# Shaping a nanobody against a DUF1573 protein

The target is a DUF1573 domain-containing protein from a Calditrichota bacterium.

Target sequence: MRYLLLVMITFWGFSSSLLAQQIQFLHPKVLDMGEVLQGNVIEGEIKFVNTGDGVVEIEKIKPSCGCTTVPPGKMNYASGDTAVIPFKINTKSFQGIIRKSIKITFKNVEPKSELIIIQANVLTEVKVAPRFLNFQSVPFNPDTTFTQFLEIENTSKKPVNITKIYTKSPYLKIIPTTATIPPGKSQLIRVELNPAQPGRLNNTIKIETDHPTQKQFTIPVFIFVQQKKS

Starting nanobody, numbered sequentially along the chain: QVQLAETGGGLVQPGGARTLSCAASESLSGIVLMGWYRQAPGKPRELVAEIDNDDDTNYGDSLKGRFTISRDNAANTVNLQMNNLAPEDTALYYCNAYVVRRNRLYDYWGQGTQVTVSS

A model of the two together, with the target as the first chain:
């Protein structure tokens, strides 16, 4: 009996498996933020409790991309403490289903790393197509124009006002520069190039809207005007 | 379910190079994070490199520059290019993948492939 108790205590005292269960997350490892309008910042919190007897030590917290930020914070949590790790995700560059990860690496917990996924469906209600304009190599001629179109689509249930469409280029003309787009409708934008200077004349078109989260669009315009014939 | 198969291990001379490949049984677009871990005898398992579904990468300490992880969606593989290998790189190399399905996170591990750098 004494020998079996000593063996049982020895096995219990060498229980590395107890270290592997010293934390408990207070949420699923996939945090589903639902539908989010593009341009909103997703904000949330990772939460876990130190359920062990020792101090939980975080070595590092690594988000998967620059779009995700985790501010510096507390890295050590006493027995019974709750860790609260806030995060923000910029959605400006995404549409559709996104999954971004945050990896928490511990010094003294098994498993050494835990992965939390933040999932969302990033919705767009204003769409501009194409994403860029390309005026192929065009001849120098100040007396003519070349034309391409942008289409601005409103897929929302409310009217969208295009408050300003502009460029810094003196060689581009934009028609119209304002519009009101009814729900489910589109607006064509005429872009005219006057090839009055040889060379590369790349620029951008900026589109401003009153949509609450899709307020600005930038459309690259690639331009090459052939040299003058002598 | 996702199954992972590692290839490319073996014996290599110091200063040499080797490419490990990990084939996944399903499309890589459904996987949120894939990577390589290694474990040398008597040492804990450590991160070597990982790549997410946006092709952002993360490397173990002091391995960036020598080791490069990449994804090949056409071949349905994740590859680890290892350059300037040293005896310290001798380890069992494991492929790992994280998959989200129906709002649950699953992780999968390969059987491992041995890389041995002779000295």
């Amino acid at each position: 009996m004494r020998y079996l108790l000593l063996v049982m205590i020895t096995f219990w005292g060498f229980s590395s498996s107890l270290l592997a269960q010293q934390i408990q997350f207070l949420h699923p490892k996939v945090l589903d933020m639902g539908e989010v309008l593009q341009g909103n910042v997703i904000e949330g919190e990772i939460k876990f409790v130190n359920t062990g007897d020792g101090v939980v030590e975080i070595e590092k917290i690594k988000p998967s991309c620059g779009c995700t930020t985790v501010p510096p914070g507390k890295m050590n949590y006493a027995s019974g403490d709750t860790a609260v790790i806030p995060f923000k995700i910029n959605t400006k560059s995404f549409q559709g289903i996104i999954r971004k990860s945050i990896k928490i690496t511990f010094k003294n917990v098994e498993p050494k790393s835990e992965l939390i996924i933040i999932q969302a469906n990033v919705l767009t209600e204003v769409k501009v197509a194409p994403r860029f304009l390309n005026f192929q190599s065009v001849p120098f001629n100040p007396d003519t124009t070349f034309t391409q179109f942008l289409e601005i689509e409103n897929t929302s249930k409310k009217p969208v006002n295009i408050t300003k469409i502009y460029t810094k280029s003196p060689y581009l003309k934009i028609i119209p520069t304002t519009a009101t787009i009814p729900p489910g409708k589109s607006q064509l934008i005429r872009v005219e190039l006057n090839p009055a200077q040889p060379g590369r004349l790349n620029n951008t078109i900026k589109i401003e809207t009153d949509h609450p989260t899709q307020k600005q669009f930038t459309i690259p315009v690639f331009i090459f005007v052939q040299q003058k014939k002598s | 379910q996702v199954q992972l198969a590692e290839t490319g291990g073996g014996l290599v001379q110091p200063g040499g190079a080797r490419t490990l490949s990990c084939a996944a049984s399903e499309s890589l677009s459904g996987i949120v994070l894939m990577g390589w871990y290694r474990q040398a005898p008597g040492k804990p398992r450590e991160l070597v490199a990982e790549i997410d579904n946006d092709d952002d990468t993360n490397y173990g300490d002091s391995l960036k520059g020598r080791f490069t992880i990449s994804r090949d969606n056409a071949a349905n593989t994740v590859n680890l290019q290892m350059n300037n290998l040293a005896p310290e790189d001798t380890a069992l190399y494991y492929c790992n993948a994280y998959v989200v399905r129906r709002n649950r996170l699953y992780d999968y591990w390969g059987q491992g492939t041995q890389v041995t750098v002779s000295s």

All structures and binding effects here come from computer predictions, not measurements.

## CDR2 and the target's lysines

The first mutant is E50M/N58Q. In the nanobody's CDR2, Glu50 packs against the target's Lys103 and forms a salt bridge with it, while Asn58 rests on the target's Lys62. Predicted affinity decreases sharply, and no reliable binding pose emerges. Methionine cannot pair with a positive charge, which may matter, but the two replacements cannot be judged separately.

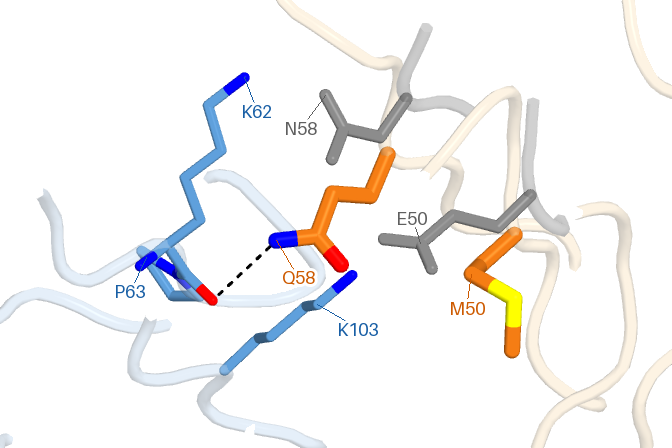
E50M/N58Q near the target's Lys62, Pro63 and Lys103, with old side chains in gray, new ones in orange and target residues in blue. Dashes in these pictures mark polar contacts in a single prediction; only those that persist from model to model count as bonds in the text.

E50K changes only the partner of the target's Lys103. It is predicted to bind far worse than the starting design, again without a dependable pose. Two positive charges would now face each other. Both mutants remove the acid at position 50, which suggests that its salt bridge is an anchor.

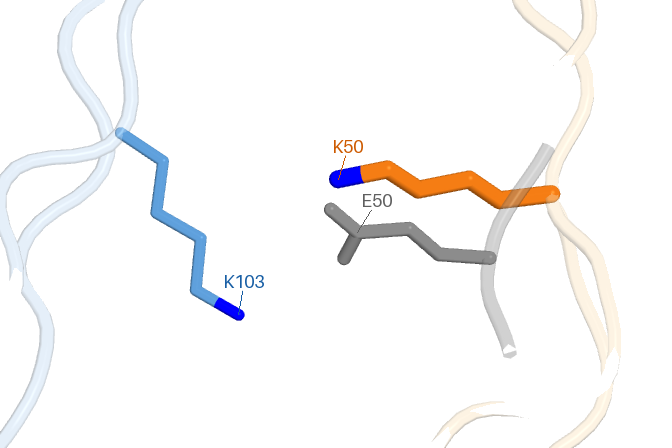
E50K beside the target's Lys103.

## Leu105 in CDR3

L105W replaces a nanobody leucine that lies against the target's Lys29, Leu115 and Ile117. The mutant is a much poorer predicted binder and cannot be placed with confidence. Tryptophan is also hydrophobic, so the likely difficulty is fitting its broad, rigid rings into a leucine's space.

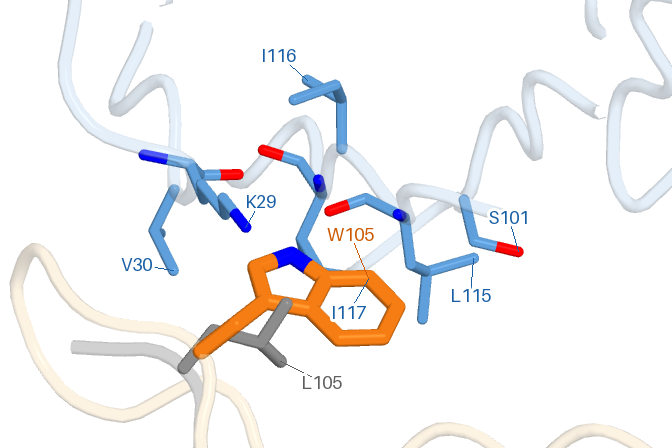
L105W laid onto the earlier design's pose, with the target's Lys29, Val30, Leu115 and Ile117.

## Position 58 and the surrounding loops

I31F/N58D/R102E alters all three CDRs. The nanobody's Asn58 touches the target's Lys62, whereas its Ile31 and Arg102 make no lasting contact. The combination is predicted to boost binding and becomes the current lead.

Asp58 keeps the Lys62 contact and adds a salt bridge to the target's Lys60, and the nanobody's Asp56 now pairs with Lys62. Phe31 and Glu102 stay clear of the target. Extra negative charge plausibly suits this lysine-rich surface, though no single replacement can be given the credit.

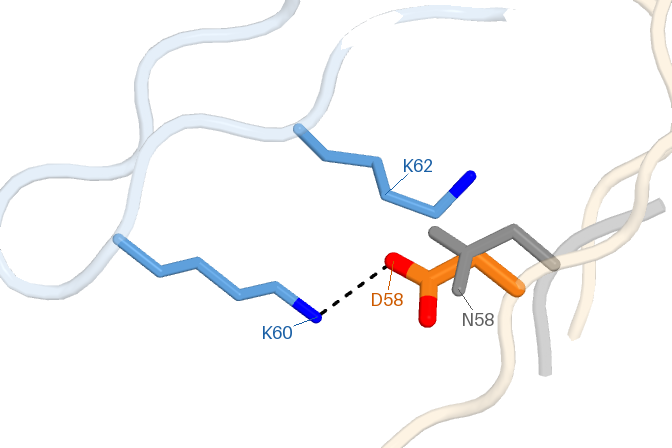
N58D with the target's Lys60 and Lys62.

## Where CDR2 and CDR3 meet the strands

In N53K/L105D, the nanobody's Asn53 only grazes the target's Arg99, while Leu105 sits on Lys29, Leu115 and Ile117. Predicted affinity decreases steeply from the current lead, and no convincing pose is found. Either replacement could be responsible: one brings a positive charge near an arginine, and the other puts an acid on a largely hydrophobic patch.

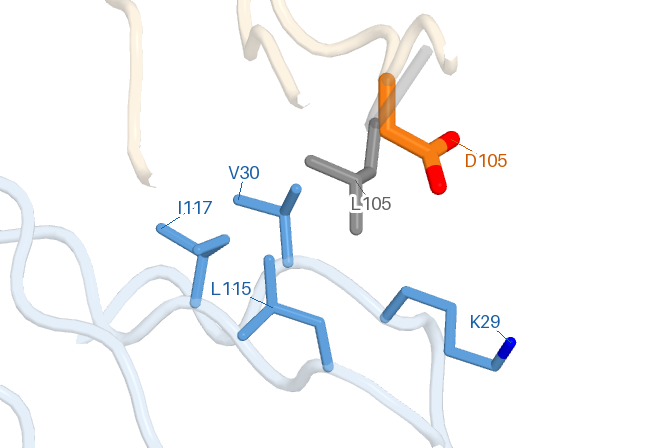
L105D overlaid on the earlier design's pose, near the target's Lys29, Val30, Leu115 and Ile117.

D56P/V100T changes the nanobody's Asp56, which pairs with the target's Lys62 and touches Ser64, and its Val100, which nestles against Val30, Arg99 and Ile117. This mutant is predicted to bind much worse.

Thr100 keeps the valine's neighbors and adds a hydrogen bond to Arg99, and the nanobody's Asp52 gains one to Ser64. But Pro56 makes no stable contact, and Glu50 stops packing on the target's Lys103. The lost salt bridge at 56, or a loop distorted by proline, may outweigh the new bonds.

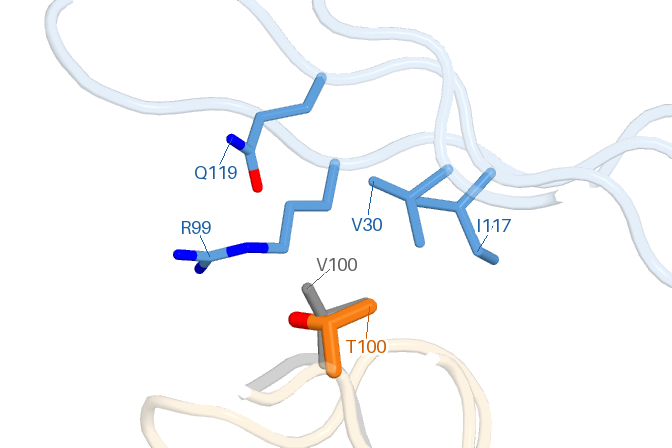
V100T among the target's Val30, Arg99, Ile117 and Gln119.

V100D makes a single change at that same contact with the target's Val30, Arg99 and Ile117. It is predicted to diminish binding greatly and leaves the pose uncertain. A nearby arginine might seem to invite an acid, but the other two neighbors are hydrocarbons, and stripping water from a carboxylate beside them is probably costly.

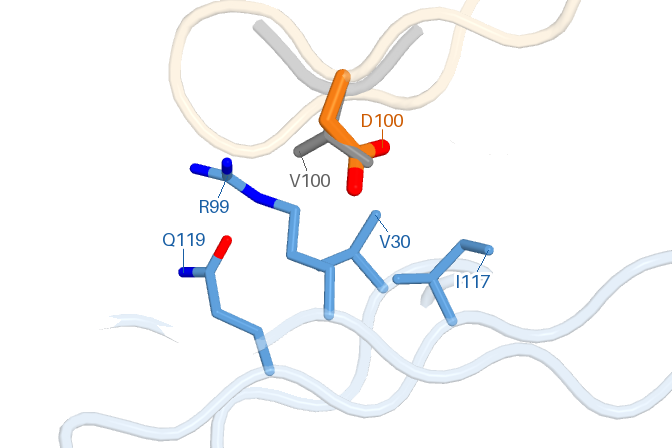
V100D laid onto the earlier design's pose, with the target's Val30, Arg99, Ile117 and Gln119.

R104E reverses the charge of a CDR3 residue that just brushes the target's Val30. Predicted affinity is essentially unchanged, and the current lead stays. Glu104 touches Val30 just as lightly, so charge seems to matter little at this edge.

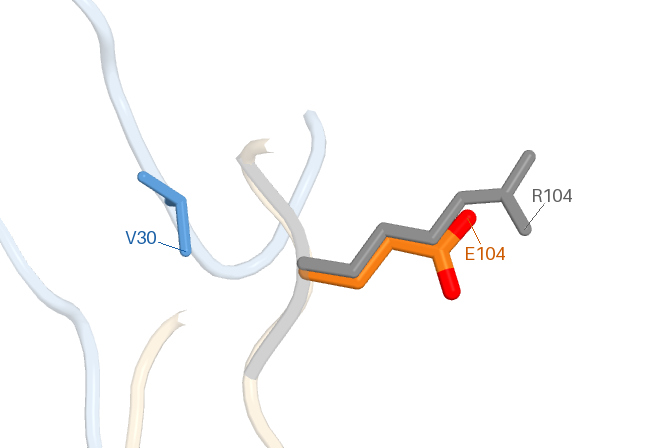
R104E next to the target's Val30.

L105D now appears alone, replacing the leucine that covers the target's Lys29, Leu115 and Ile117. The result is a far poorer predicted binder with no trustworthy pose. This replacement is therefore damaging even without N53K, probably because pairing with Lys29 cannot make up for lost hydrophobic packing.

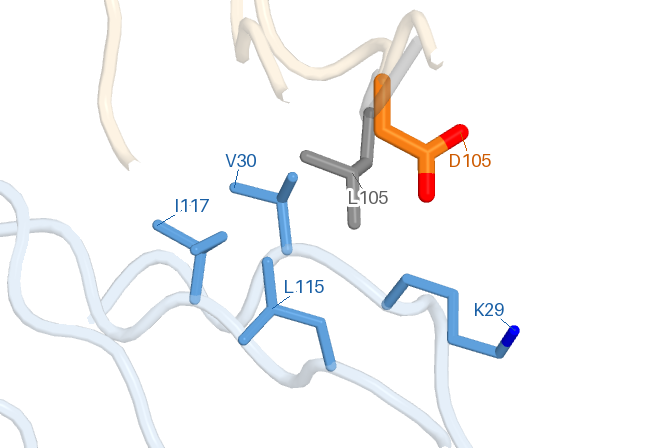
L105D superimposed on the earlier design's pose, beside the target's Lys29, Val30, Leu115 and Ile117.

## The target's Ser64 loop

D52N swaps an acid for an amide at a CDR2 position that only skims the target's Ser64 and Cys65. Predicted affinity increases, making this mutant the current lead.

Asn52 hydrogen-bonds to the backbone of Ser64. The target's Lys62 also gains a hydrogen bond from the nanobody's Thr57 backbone and a salt bridge with Asp58. Unlike a carboxylate, an amide can donate a hydrogen bond, which may help seat CDR2 against this loop.

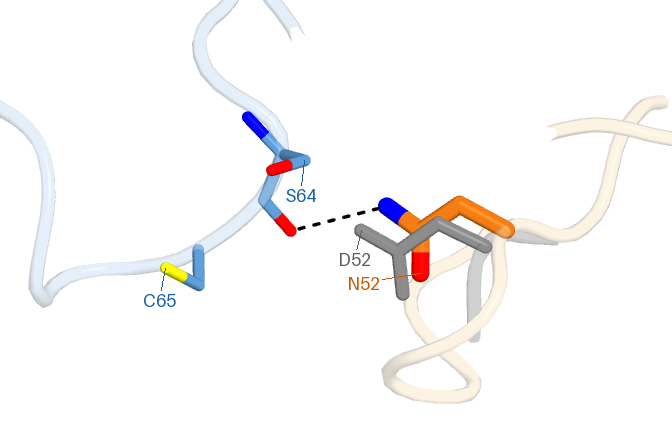
D52N with the target's Ser64 and Cys65.

## Around the target's Leu115 and Ile117

Y98Q/L105F replaces two nanobody residues that press on the target's Leu115, with Leu105 also reaching Lys29 and Ile117. The pair is predicted to diminish binding severely, and the pose becomes unreliable. Losing the ring at 98 or gaining one at 105 could each upset the packing.

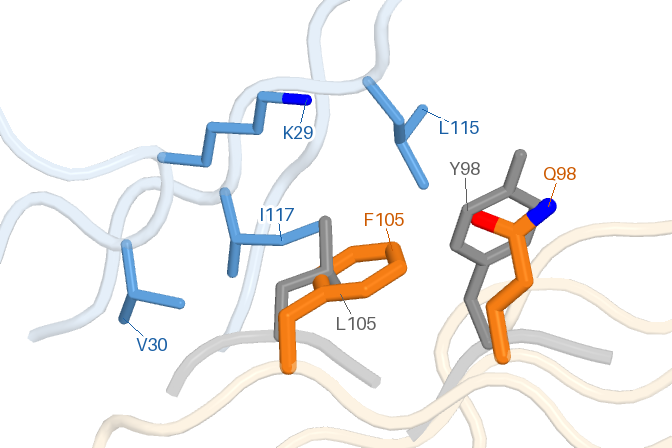
Y98Q/L105F near the target's Lys29, Val30, Leu115 and Ile117.

V32E/V100E/L105W changes three nanobody residues that share the target's Ile117. Both valines also touch Arg99, while Val100 reaches Val30 and Leu105 reaches Lys29 and Leu115. The mutant is predicted to bind far worse, with no credible pose. Since L105W was already harmful alone, this says little about either glutamate.

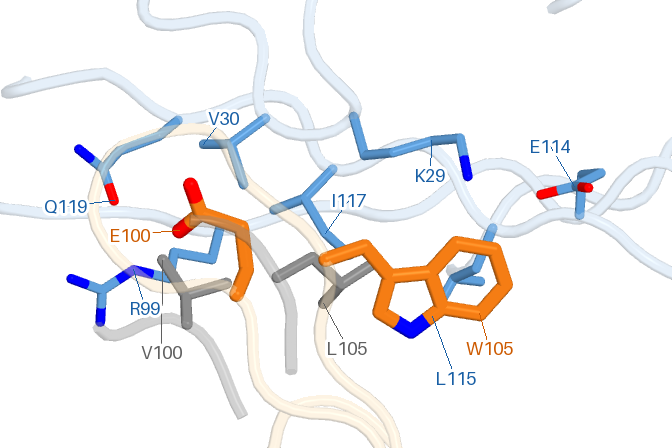
V100E and L105W laid onto the earlier design's pose, with target residues including Val30, Arg99, Leu115 and Ile117.

N52L/R104S/L105I alters the nanobody's hydrogen bond to the target's Ser64, its glancing contact with Val30, and its packing on Lys29, Leu115 and Ile117. Predicted affinity decreases heavily, and no firm pose results. Leucine's side chain cannot make the asparagine's hydrogen bond, and isoleucine branches closer to the backbone than leucine does. Either could matter, as could the serine.

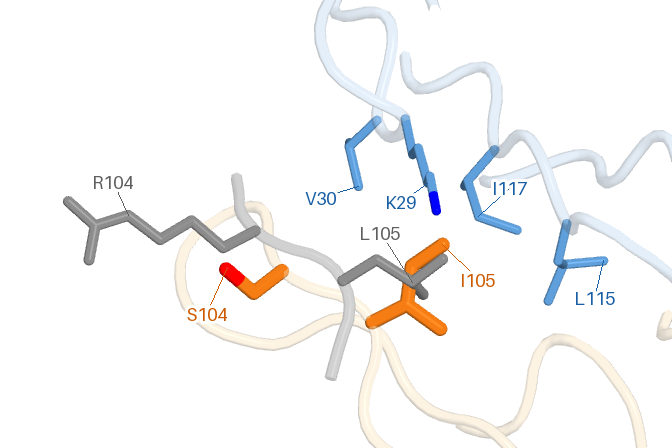
R104S and L105I beside the target's Lys29, Val30, Leu115 and Ile117.

S29L/Y98H combines a change at the nanobody's Ser29, which has no persistent target contact, with one at Tyr98, which leans on the target's Leu115. This is a better predicted binder and takes over as the current lead. His98 still packs on Leu115 and Leu29 stays out of contact, so the contacts do not explain the gain or show which replacement supplies it.

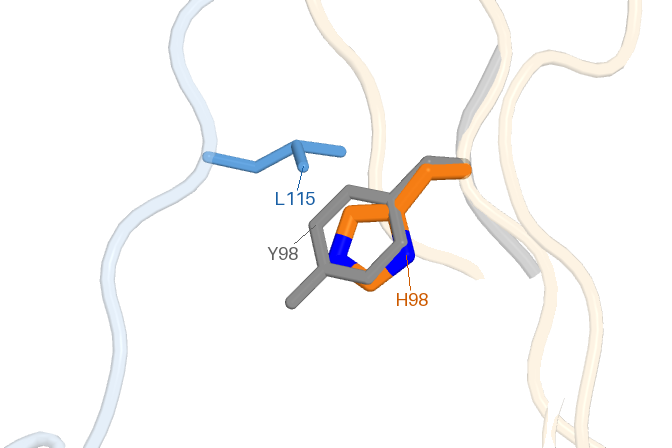
Y98H against the target's Leu115.

## CDR2 between Lys62 and Lys100

D54T/T57W replaces the nanobody's Asp54, which touches the target's Cys65 and pairs with Lys100, and Thr57, whose backbone hydrogen-bonds to Lys62. It is predicted to bind much worse than the current lead.

Thr54 makes only faint contact with Ser64, Cys65 and Lys100, and Trp57 scarcely reaches Lys62. The nanobody's Asp56 loses its salt bridge to Lys62 as well. The missing charge, the added bulk or both may loosen the whole loop.

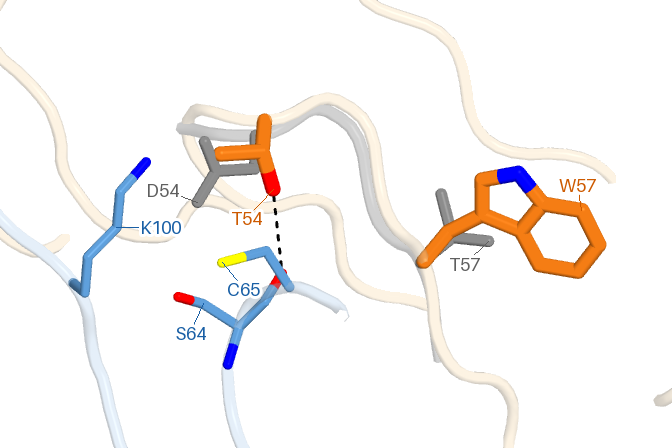
D54T/T57W with the target's Ser64, Cys65 and Lys100.

## What this target wants

The best design carries S29L/I31F/D52N/N58D/Y98H/R102E. It is predicted to bind far better than the starting nanobody, although its modelled interface is only moderately certain.

Final sequence: QVQLAETGGGLVQPGGARTLSCAASESLLGFVLMGWYRQAPGKPRELVAEINNDDDTDYGDSLKGRFTISRDNAANTVNLQMNNLAPEDTALYYCNAHVVRENRLYDYWGQGTQVTVSS

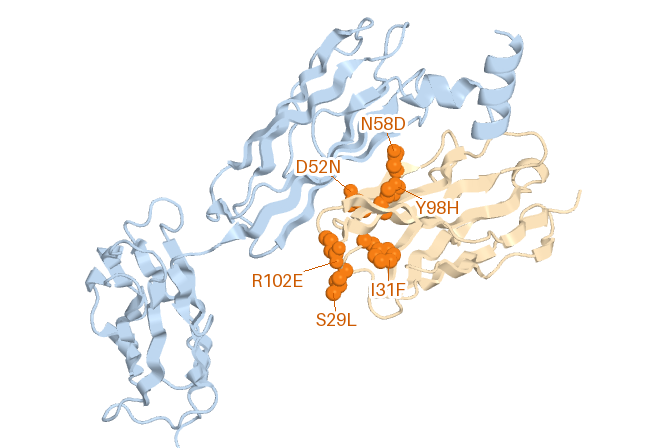
The final complex, with the target in pale blue, the nanobody in pale orange and side chains that differ from the start as orange spheres.

The predictions favor an acidic CDR2 facing the target's lysines: Glu50 with Lys103, Asp54 with Lys100, Asp56 with Lys62 and Asp58 with Lys60. Position 52, which meets the target's Ser64 backbone, does better with a neutral amide. Hydrogen bonds from the nanobody's Asn53 to the Arg99 backbone, Thr57 to Lys62, and Asn103 to Asp32 and Gln119 complete the polar contacts.

On the patch formed by the target's Val30, Leu115 and Ile117, the favored design keeps compact hydrophobic side chains at Val32, Leu33, Val100 and Leu105, with a histidine ring at 98. Every mutant that replaces Val100 or Leu105 is a much poorer predicted binder, though many carry other changes too. The clearest things to avoid, according to the predictions, are lysine at 50, aspartate at 100 or 105, and tryptophan at 105.